# Designing a minibinder against an Inovirus Gp2 family protein

A loop glutamate, set beside a patch of leucine, valine and cysteine on neighbouring helices, marked this site on an Inovirus Gp2 family protein from Enterobacterales. No binder described here was made or assayed; all structures and binding effects are predictions.

Target sequence: MGYNQIITDTNVRYVHHRRLRRNLRNHFNRLFDRYSKLLMLRVDFSYLKKSDSHHYADTHSTVCDITLLLQQCDFLKGLVGYAWVLEYTEEHSFHIHAAFYLNGQKHRKVWSIFEDIRDIWANVTEGDGYAHRCEPKEHYRVKGEWVTSYDDDEGRDRMLYILSYLSKQDQKKERVIYHVSEIPKPARRGRPRCLG

Starting 84-residue binder: MLSSKEFRKRKREIARLGRERGYSAIAARNYRDRETVNILVIFPNGNSQTRHLKPDGRYTITSSRGLPIDEEVAALLPEEAKIL

Predicted complex (target, then binder):
Amino acid sequence: MGYNQIITDTNVRYVHHRRLRRNLRNHFNRLFDRYSKLLMLRVDFSYLKKSDSHHYADTHSTVCDITLLLQQCDFLKGLVGYAWVLEYTEEHSFHIHAAFYLNGQKHRKVWSIFEDIRDIWANVTEGDGYAHRCEPKEHYRVKGEWVTSYDDDEGRDRMLYILSYLSKQDQKKERVIYHVSEIPKPARRGRPRCLG
Amino acid sequence: MLSSKEFRKRKREIARLGRERGYSAIAARNYRDRETVNILVIFPNGNSQTRHLKPDGRYTITSSRGLPIDEEVAALLPEEAKIL
Repeated sequence: MGYNQIITDTNVRYVHHRRLRRNLRNHFNRLFDRYSKLLMLRVDFSYLKKSDSHHYADTHSTVCDITLLLQQCDFLKGLVGYAWVLEYTEEHSFHIHAAFYLNGQKHRKVWSIFEDIRDIWANVTEGDGYAHRCEPKEHYRVKGEWVTSYDDDEGRDRMLYILSYLSKQDQKKERVIYHVSEIPKPARRGRPRCLG
Repeated sequence: MLSSKEFRKRKREIARLGRERGYSAIAARNYRDRETVNILVIFPNGNSQTRHLKPDGRYTITSSRGLPIDEEVAALLPEEAKIL
């Protein structure tokens, strides 16, 4: 029922930054070239209103906070990729839209991974940060529907539709600030080791 | 152990020190070992190093892409550690 509402790979309700949208989509496709099954966890990061971090935040400090969070996520089993985009509004200050990609061959629950990410954000911000899990609407139901196989074109379009929110032009200034994870090359006969 | 308010203040000062010297410096407590402070340093060329500072002043360094530790960069850690 709810699946029939997502028929394209882009939410056309928004105007999108073309280069950013392409880069996010290319990164997504490269992840599916590497991993046969993925689950995408959408998380928004912000600072609590009236906190010191909300008051003092700027582009640099927010990028630093998300960078340190991602570094401290290295212990999370099954996290194979990520992308994030920086946004700003006067009401909410600096905030980040992120997508985390989990290896769908791992059977760890999304909830525990989100809890770790949430707690790491609170840790790097010393209590000022807030992480929001962007859960699918209830009509996107059925346990296990989050894991998408590389050859499931409809499932990939749904993931891309959700991911496209990160590329909307609104709340981004002249310079788009974003990052996508490196994707390690597969180890093959005679290739050097991947350096971390 | 510093209070969260004081740590955030020192974190901002470390970032200011880094900008004055031409790099980005980012401090946070290690999530899995709150007594360890991670100090991520990002250089203009995009290379980065993380210093894992222990309460006793000892540290280890993790470098992105296996780059060697520059002596000038290594000297910055005592200044950053003094702020904490």

Each design made two replacements in the parent, the best binder up to that point.

## 1. Tyr31Phe and Asn38Tyr

Binder loop residue Tyr31 lay against target Phe75, Asp119, Ile120 and Asn123 and hydrogen-bonded to Asp116; Asn38, on the second strand, grazed target Gln71 and Gln72. The modelled interface deteriorated sharply. No reliable pose emerged, perhaps because of the missing hydroxyl or the added ring.

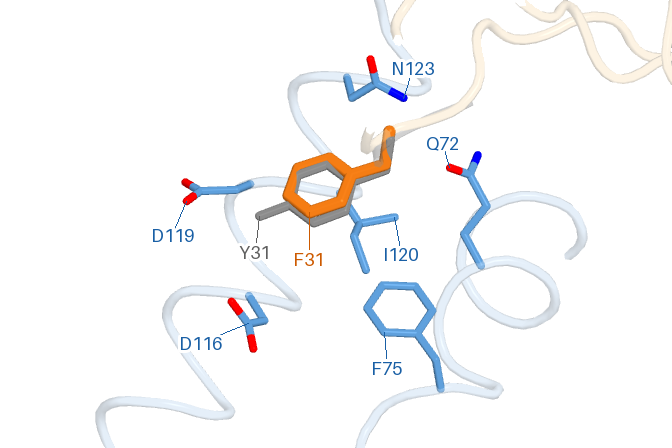
Tyr31Phe near target Phe75, Asp116 and Asn123, with the old side chain gray, the new one orange and target residues blue. Here and below, any dashes link polar atoms that lie close in one sampled model; the text counts only contacts that most of the models share.

## 2. Arg19Ile and Asn30Ile

Arg19, on the binder's first helix, brushed target His60, and loop residue Asn30 brushed target Gln72 and Asn123. This was a far poorer predicted binder. It could not be placed with confidence, which such faint contacts do not explain.

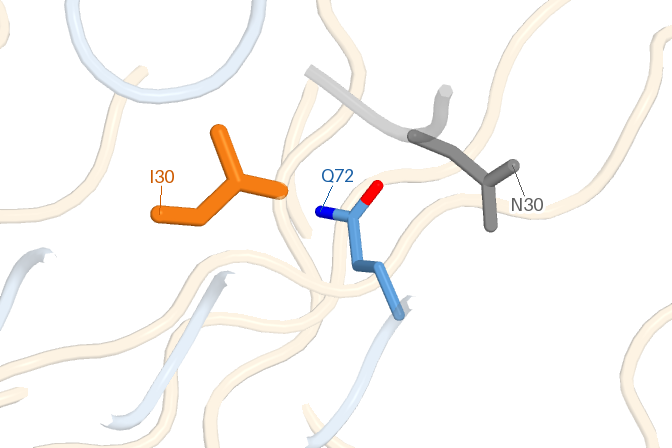
Asn30Ile beside target Gln72, overlaid on the parent's pose.

## 3. Arg8Lys and Ala28Leu

Helical Arg8 formed salt bridges with target Asp52 and Asp128 and bonded to the Glu126 backbone; Ala28, on the first strand, rested on target Val124. The modelled interface deteriorated greatly, leaving no dependable pose. Lysine may not reproduce arginine's hydrogen bonding, and leucine may not fit.

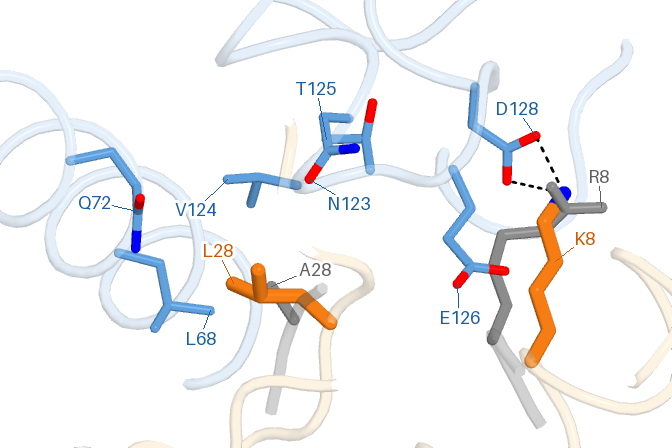
Arg8Lys and Ala28Leu near target Val124, Glu126 and Asp128.

## 4. Phe7Met and Ala28Ser

Helical Phe7 leaned on target Glu126, and Ala28 on target Val124. The modelled interface improved greatly, and this design became the parent. Both new residues made only light contacts, but binder Arg19 gained a salt bridge to target Asp58 and Leu40 reached target Cys64. Some binder bonds to Glu126 were lost, so the benefit may have come from better overall seating.

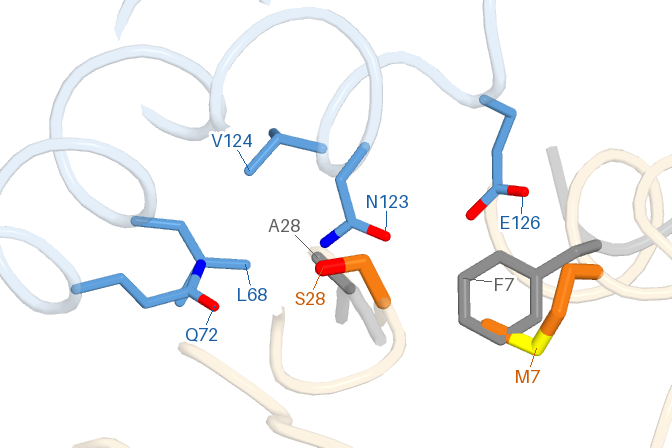
Phe7Met and Ala28Ser among target Leu68, Val124 and Glu126.

## 5. Asn38Phe and Leu40Ser

On the parent's second strand, Asn38 touched target Leu68, while Leu40 covered target Cys64, Thr67 and Leu68. A poorer predicted binder resulted. Phe38 met target Leu68 and Gln72, but Ser40 only skimmed Gln71, suggesting that the ring could not make up for lost nonpolar packing.

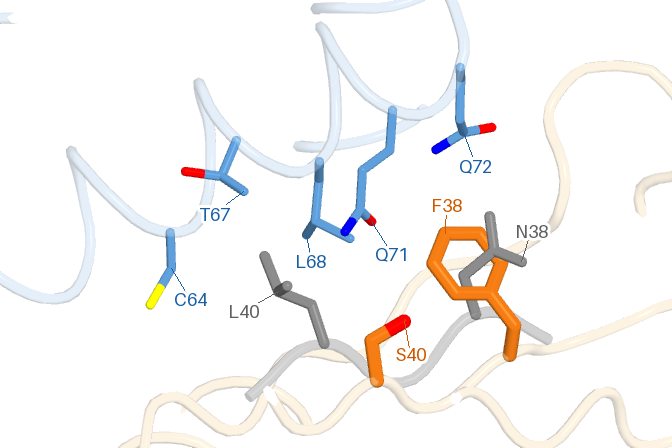
Asn38Phe and Leu40Ser opposite target Cys64, Thr67 and Leu68.

## 6. Arg8Met and Arg32Ser

Arg8 bonded to target Asp128 and the Glu126 backbone, and loop residue Arg32 lay on target Phe75. The modelled interface deteriorated severely. Met8 still touched Glu126 but made neither bond, and Ser32 had no lasting contact. Losing positive charge against this acidic site probably contributed.

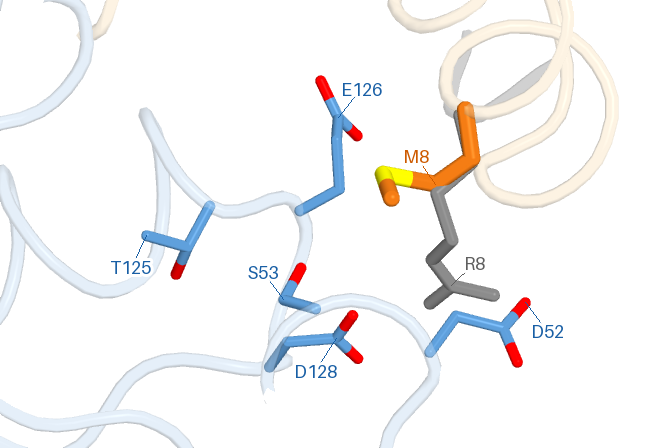
Arg8Met near target Asp52, Glu126 and Asp128.

## 7. Ser28Ala and Arg34Leu

Ser28 lightly touched target Leu68, Asn123, Val124 and Glu126; loop residue Arg34 hydrogen-bonded to target Asn123. The pair gave a poorer predicted binder. Ala28 settled on Val124, while Leu34 merely grazed Asn123. Either the lost hydroxyl or the lost arginine bond could have been responsible.

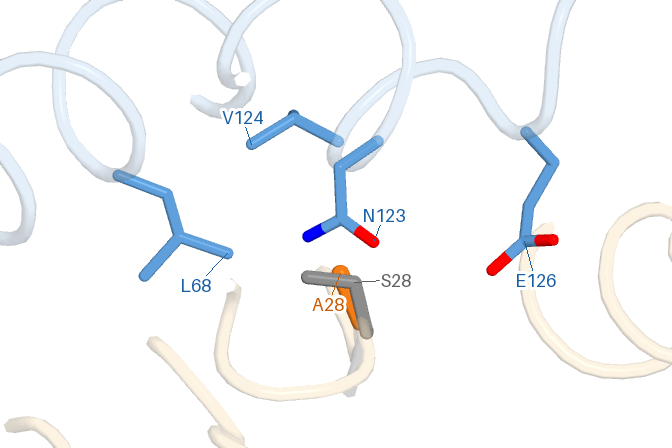
Ser28Ala among target Leu68, Asn123 and Val124.

## 8. Met7Arg and Lys11His

Met7 brushed target Glu126, while Lys11, a helical turn away, paired with target Asp65 and bonded to the Val124 backbone. The modelled interface deteriorated. Arg7 formed a salt bridge with Glu126 and binder Arg8 took over Asp65, but His11 made neither of lysine's bonds, presumably being too short and mostly uncharged.

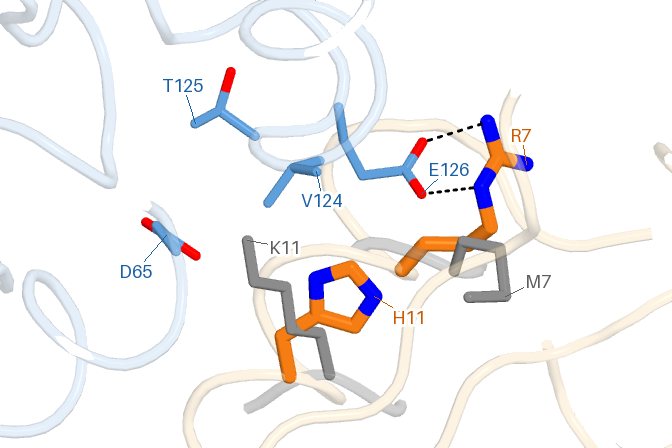
Met7Arg and Lys11His near target Asp65, Val124 and Glu126.

## 9. Asn38Gln and Leu40Val

Asn38 and Leu40 shared target Leu68, with Leu40 also covering Cys64 and Thr67. This design was a much poorer predicted binder. Gln38 hydrogen-bonded to target Gln72, but Val40 lay against Gln71 instead of the nonpolar patch, a likely cost.

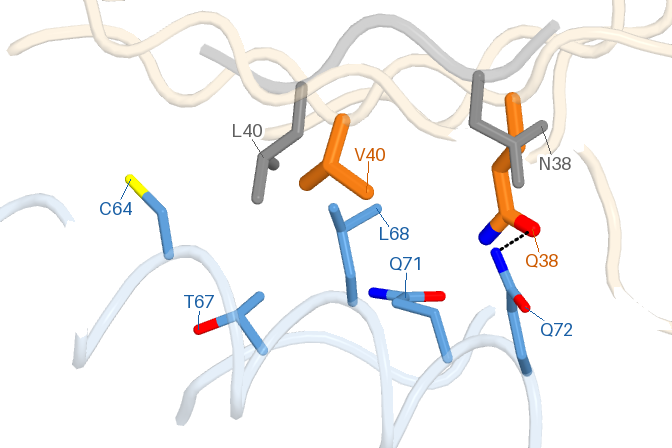
Asn38Gln and Leu40Val facing target Leu68, Gln71 and Gln72.

## 10. Arg32His and Leu40Asp

Arg32 rested on target Phe75, and Leu40 on the patch around target Leu68. The modelled interface deteriorated steeply. Both contacts faded, the binder shifted, and its backbone bonds to target Gln72 and Asn123 disappeared. A carboxylate was probably ill suited to a nonpolar surface surrounded by acids.

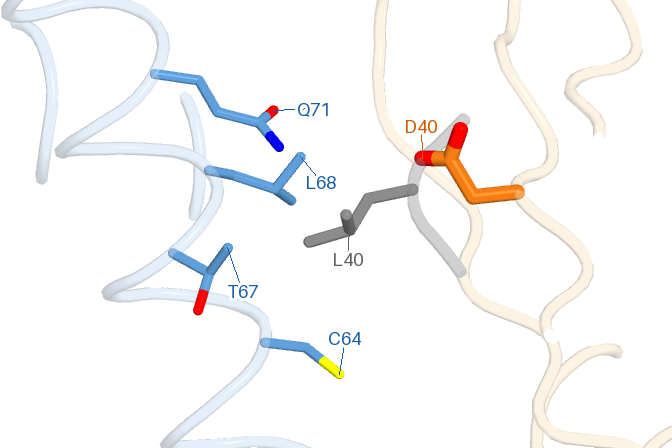
Leu40Asp opposite target Cys64, Thr67 and Leu68.

## 11. Ala25Leu and Leu40Arg

Ala25, on the first strand, just reached target Cys64, which Leu40 also contacted. The result was a far poorer predicted binder. Leu25 added no packing, and Arg40 left the patch to bond with target Gln71. The backbone bonds to target Gln72 and Asn123 vanished again, suggesting disturbed seating.

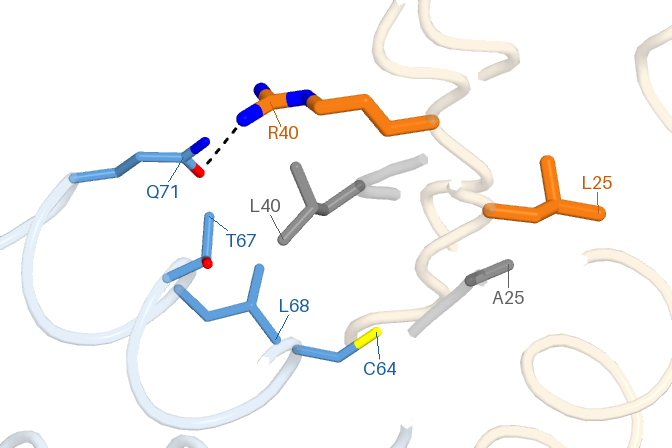
Ala25Leu and Leu40Arg near target Cys64, Leu68 and Gln71.

## 12. Leu40Ile and Ile42Thr

These second-strand neighbours together covered target Val63, Cys64, Thr67 and Leu68. A large deterioration of the modelled interface followed. Ile40 kept Leu68 but moved toward target Gln71, and Thr42 made no stable contact. Side-chain shape may have mattered as well as hydrophobicity.

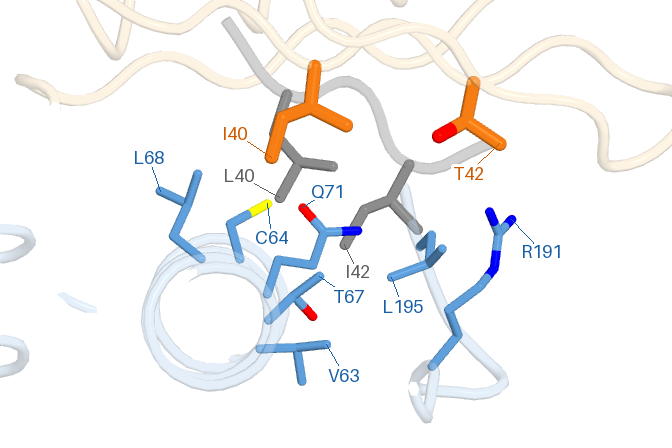
Leu40Ile and Ile42Thr facing target Val63, Cys64, Thr67 and Leu68.

## 13. Ala25Lys and Arg65His

Ala25 grazed target Cys64, and binder loop residue Arg65 grazed target Glu182. This was a much poorer predicted binder. No trustworthy pose remained, and the parent's slight contacts offer no clear reason.

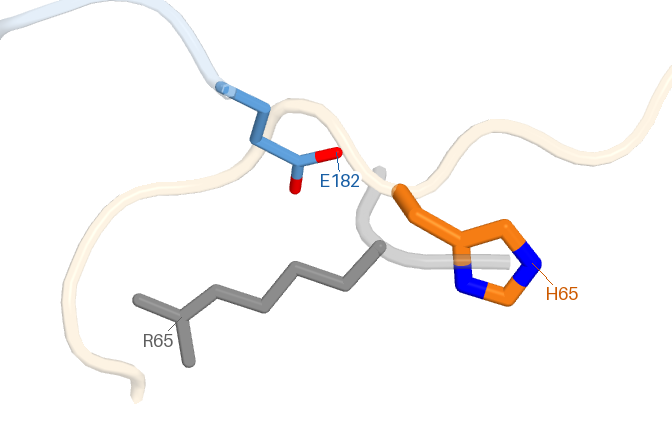
Arg65His near target Glu182, overlaid on the parent's pose.

## 14. Arg32Gln and Leu40Val

Arg32 contacted target Phe75, and Leu40 spanned target Cys64, Thr67 and Leu68. The modelled interface deteriorated heavily. Gln32 stayed on Phe75, whereas Val40 only skimmed target Leu68 and Gln71. As in design 9, valine seemed unable to cover the patch.

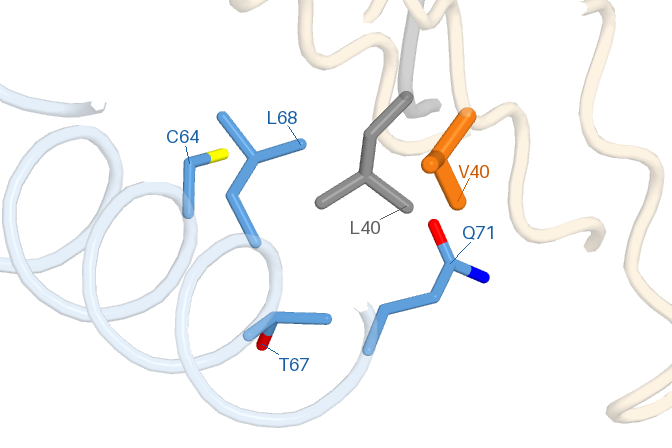
Leu40Val opposite target Cys64, Leu68 and Gln71.

## 15. Ser28Lys and Leu40Met

Ser28 sat close to target Val124, and Leu40 on the Leu68 patch. Together the replacements made a far poorer predicted binder, without a credible pose. Design 3 had also lost its pose with a large residue at position 28, so crowding was plausible, though methionine may have contributed.

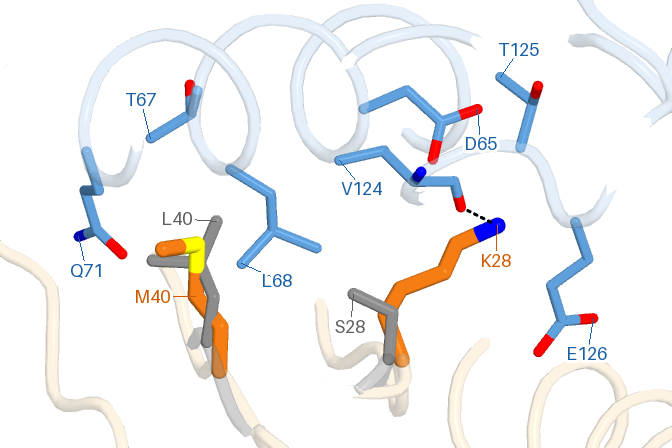
Ser28Lys and Leu40Met near target Leu68 and Val124.

## 16. Ile26Asn and Glu80Asn

Ile26, on the first strand, lay against target Cys64, Asp65 and Leu68; loop residue Glu80 had no regular target contact. The modelled interface improved, making this the new parent. Asn26 retained Cys64 and Leu68 while hydrogen-bonding to target Asp65 and the Ser61 backbone. Its amide probably suited this partly polar spot, although an indirect effect of Asn80, still off the interface, could not be excluded.

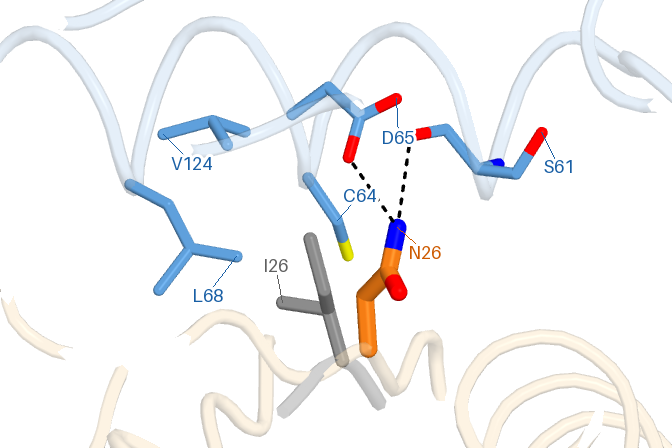
Ile26Asn among target Ser61, Cys64, Asp65 and Leu68.

## 17. Asn26Phe and Arg32Leu

Asn26 bonded to target Ser61 and Asp65, while Arg32 lay on target Phe75. A much poorer predicted binder emerged. Leu32 kept its contact, but Phe26 traded the hydrogen bonds for packing on target His60 and Cys64. The ring probably displaced its neighbours, since binder Leu40 and Ile42 both lost Cys64.

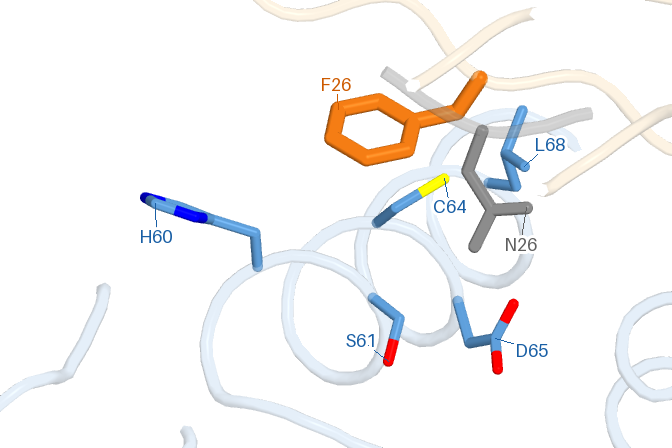
Asn26Phe near target His60, Ser61, Cys64 and Asp65.

## What the target wants from a binder

Design 16 was the best overall, carrying Phe7Met, Ile26Asn, Ala28Ser and Glu80Asn. It was a far better predicted binder than the starting design, with a confidently modelled interface.

Final sequence: MLSSKEMRKRKREIARLGRERGYSANASRNYRDRETVNILVIFPNGNSQTRHLKPDGRYTITSSRGLPIDEEVAALLPENAKIL

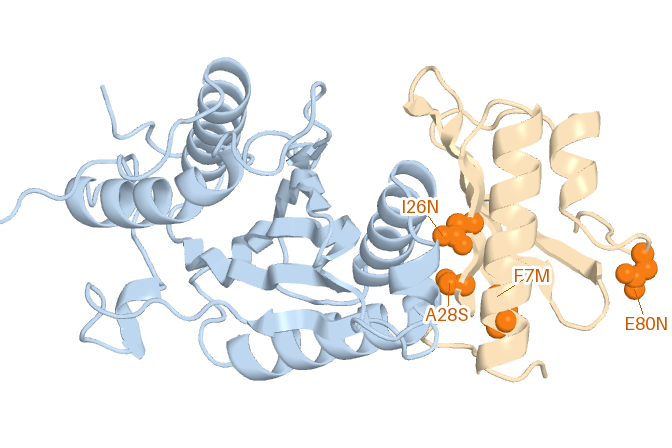
The final complex, with the target pale blue, the binder pale orange and side chains changed from the start shown as orange spheres.

Because replacements came in pairs, individual preferences remain inferences. The predictions favor long, positive side chains along the binder's first helix: Arg8 for target Asp52 and Asp128, Lys11 for Asp65, and Arg19 for Asp58. Binder Arg29 adds a salt bridge to target Glu126.

On the strands, they favor binder Leu40 and Ile42 over the target's Cys64, Thr67 and Leu68 patch, a compact hydrogen-bonding residue such as asparagine at binder position 26, and a small one such as serine at 28. In the loop, they favor keeping binder Tyr31 and Arg32 against target Phe75, and Arg34 bonded to target Asn123.

The models argue against bulk at binder positions 26 and 28, against stripping the helix of positive charge, and against replacing Leu40, since every design that did so was a poorer predicted binder, even with another hydrophobic residue there.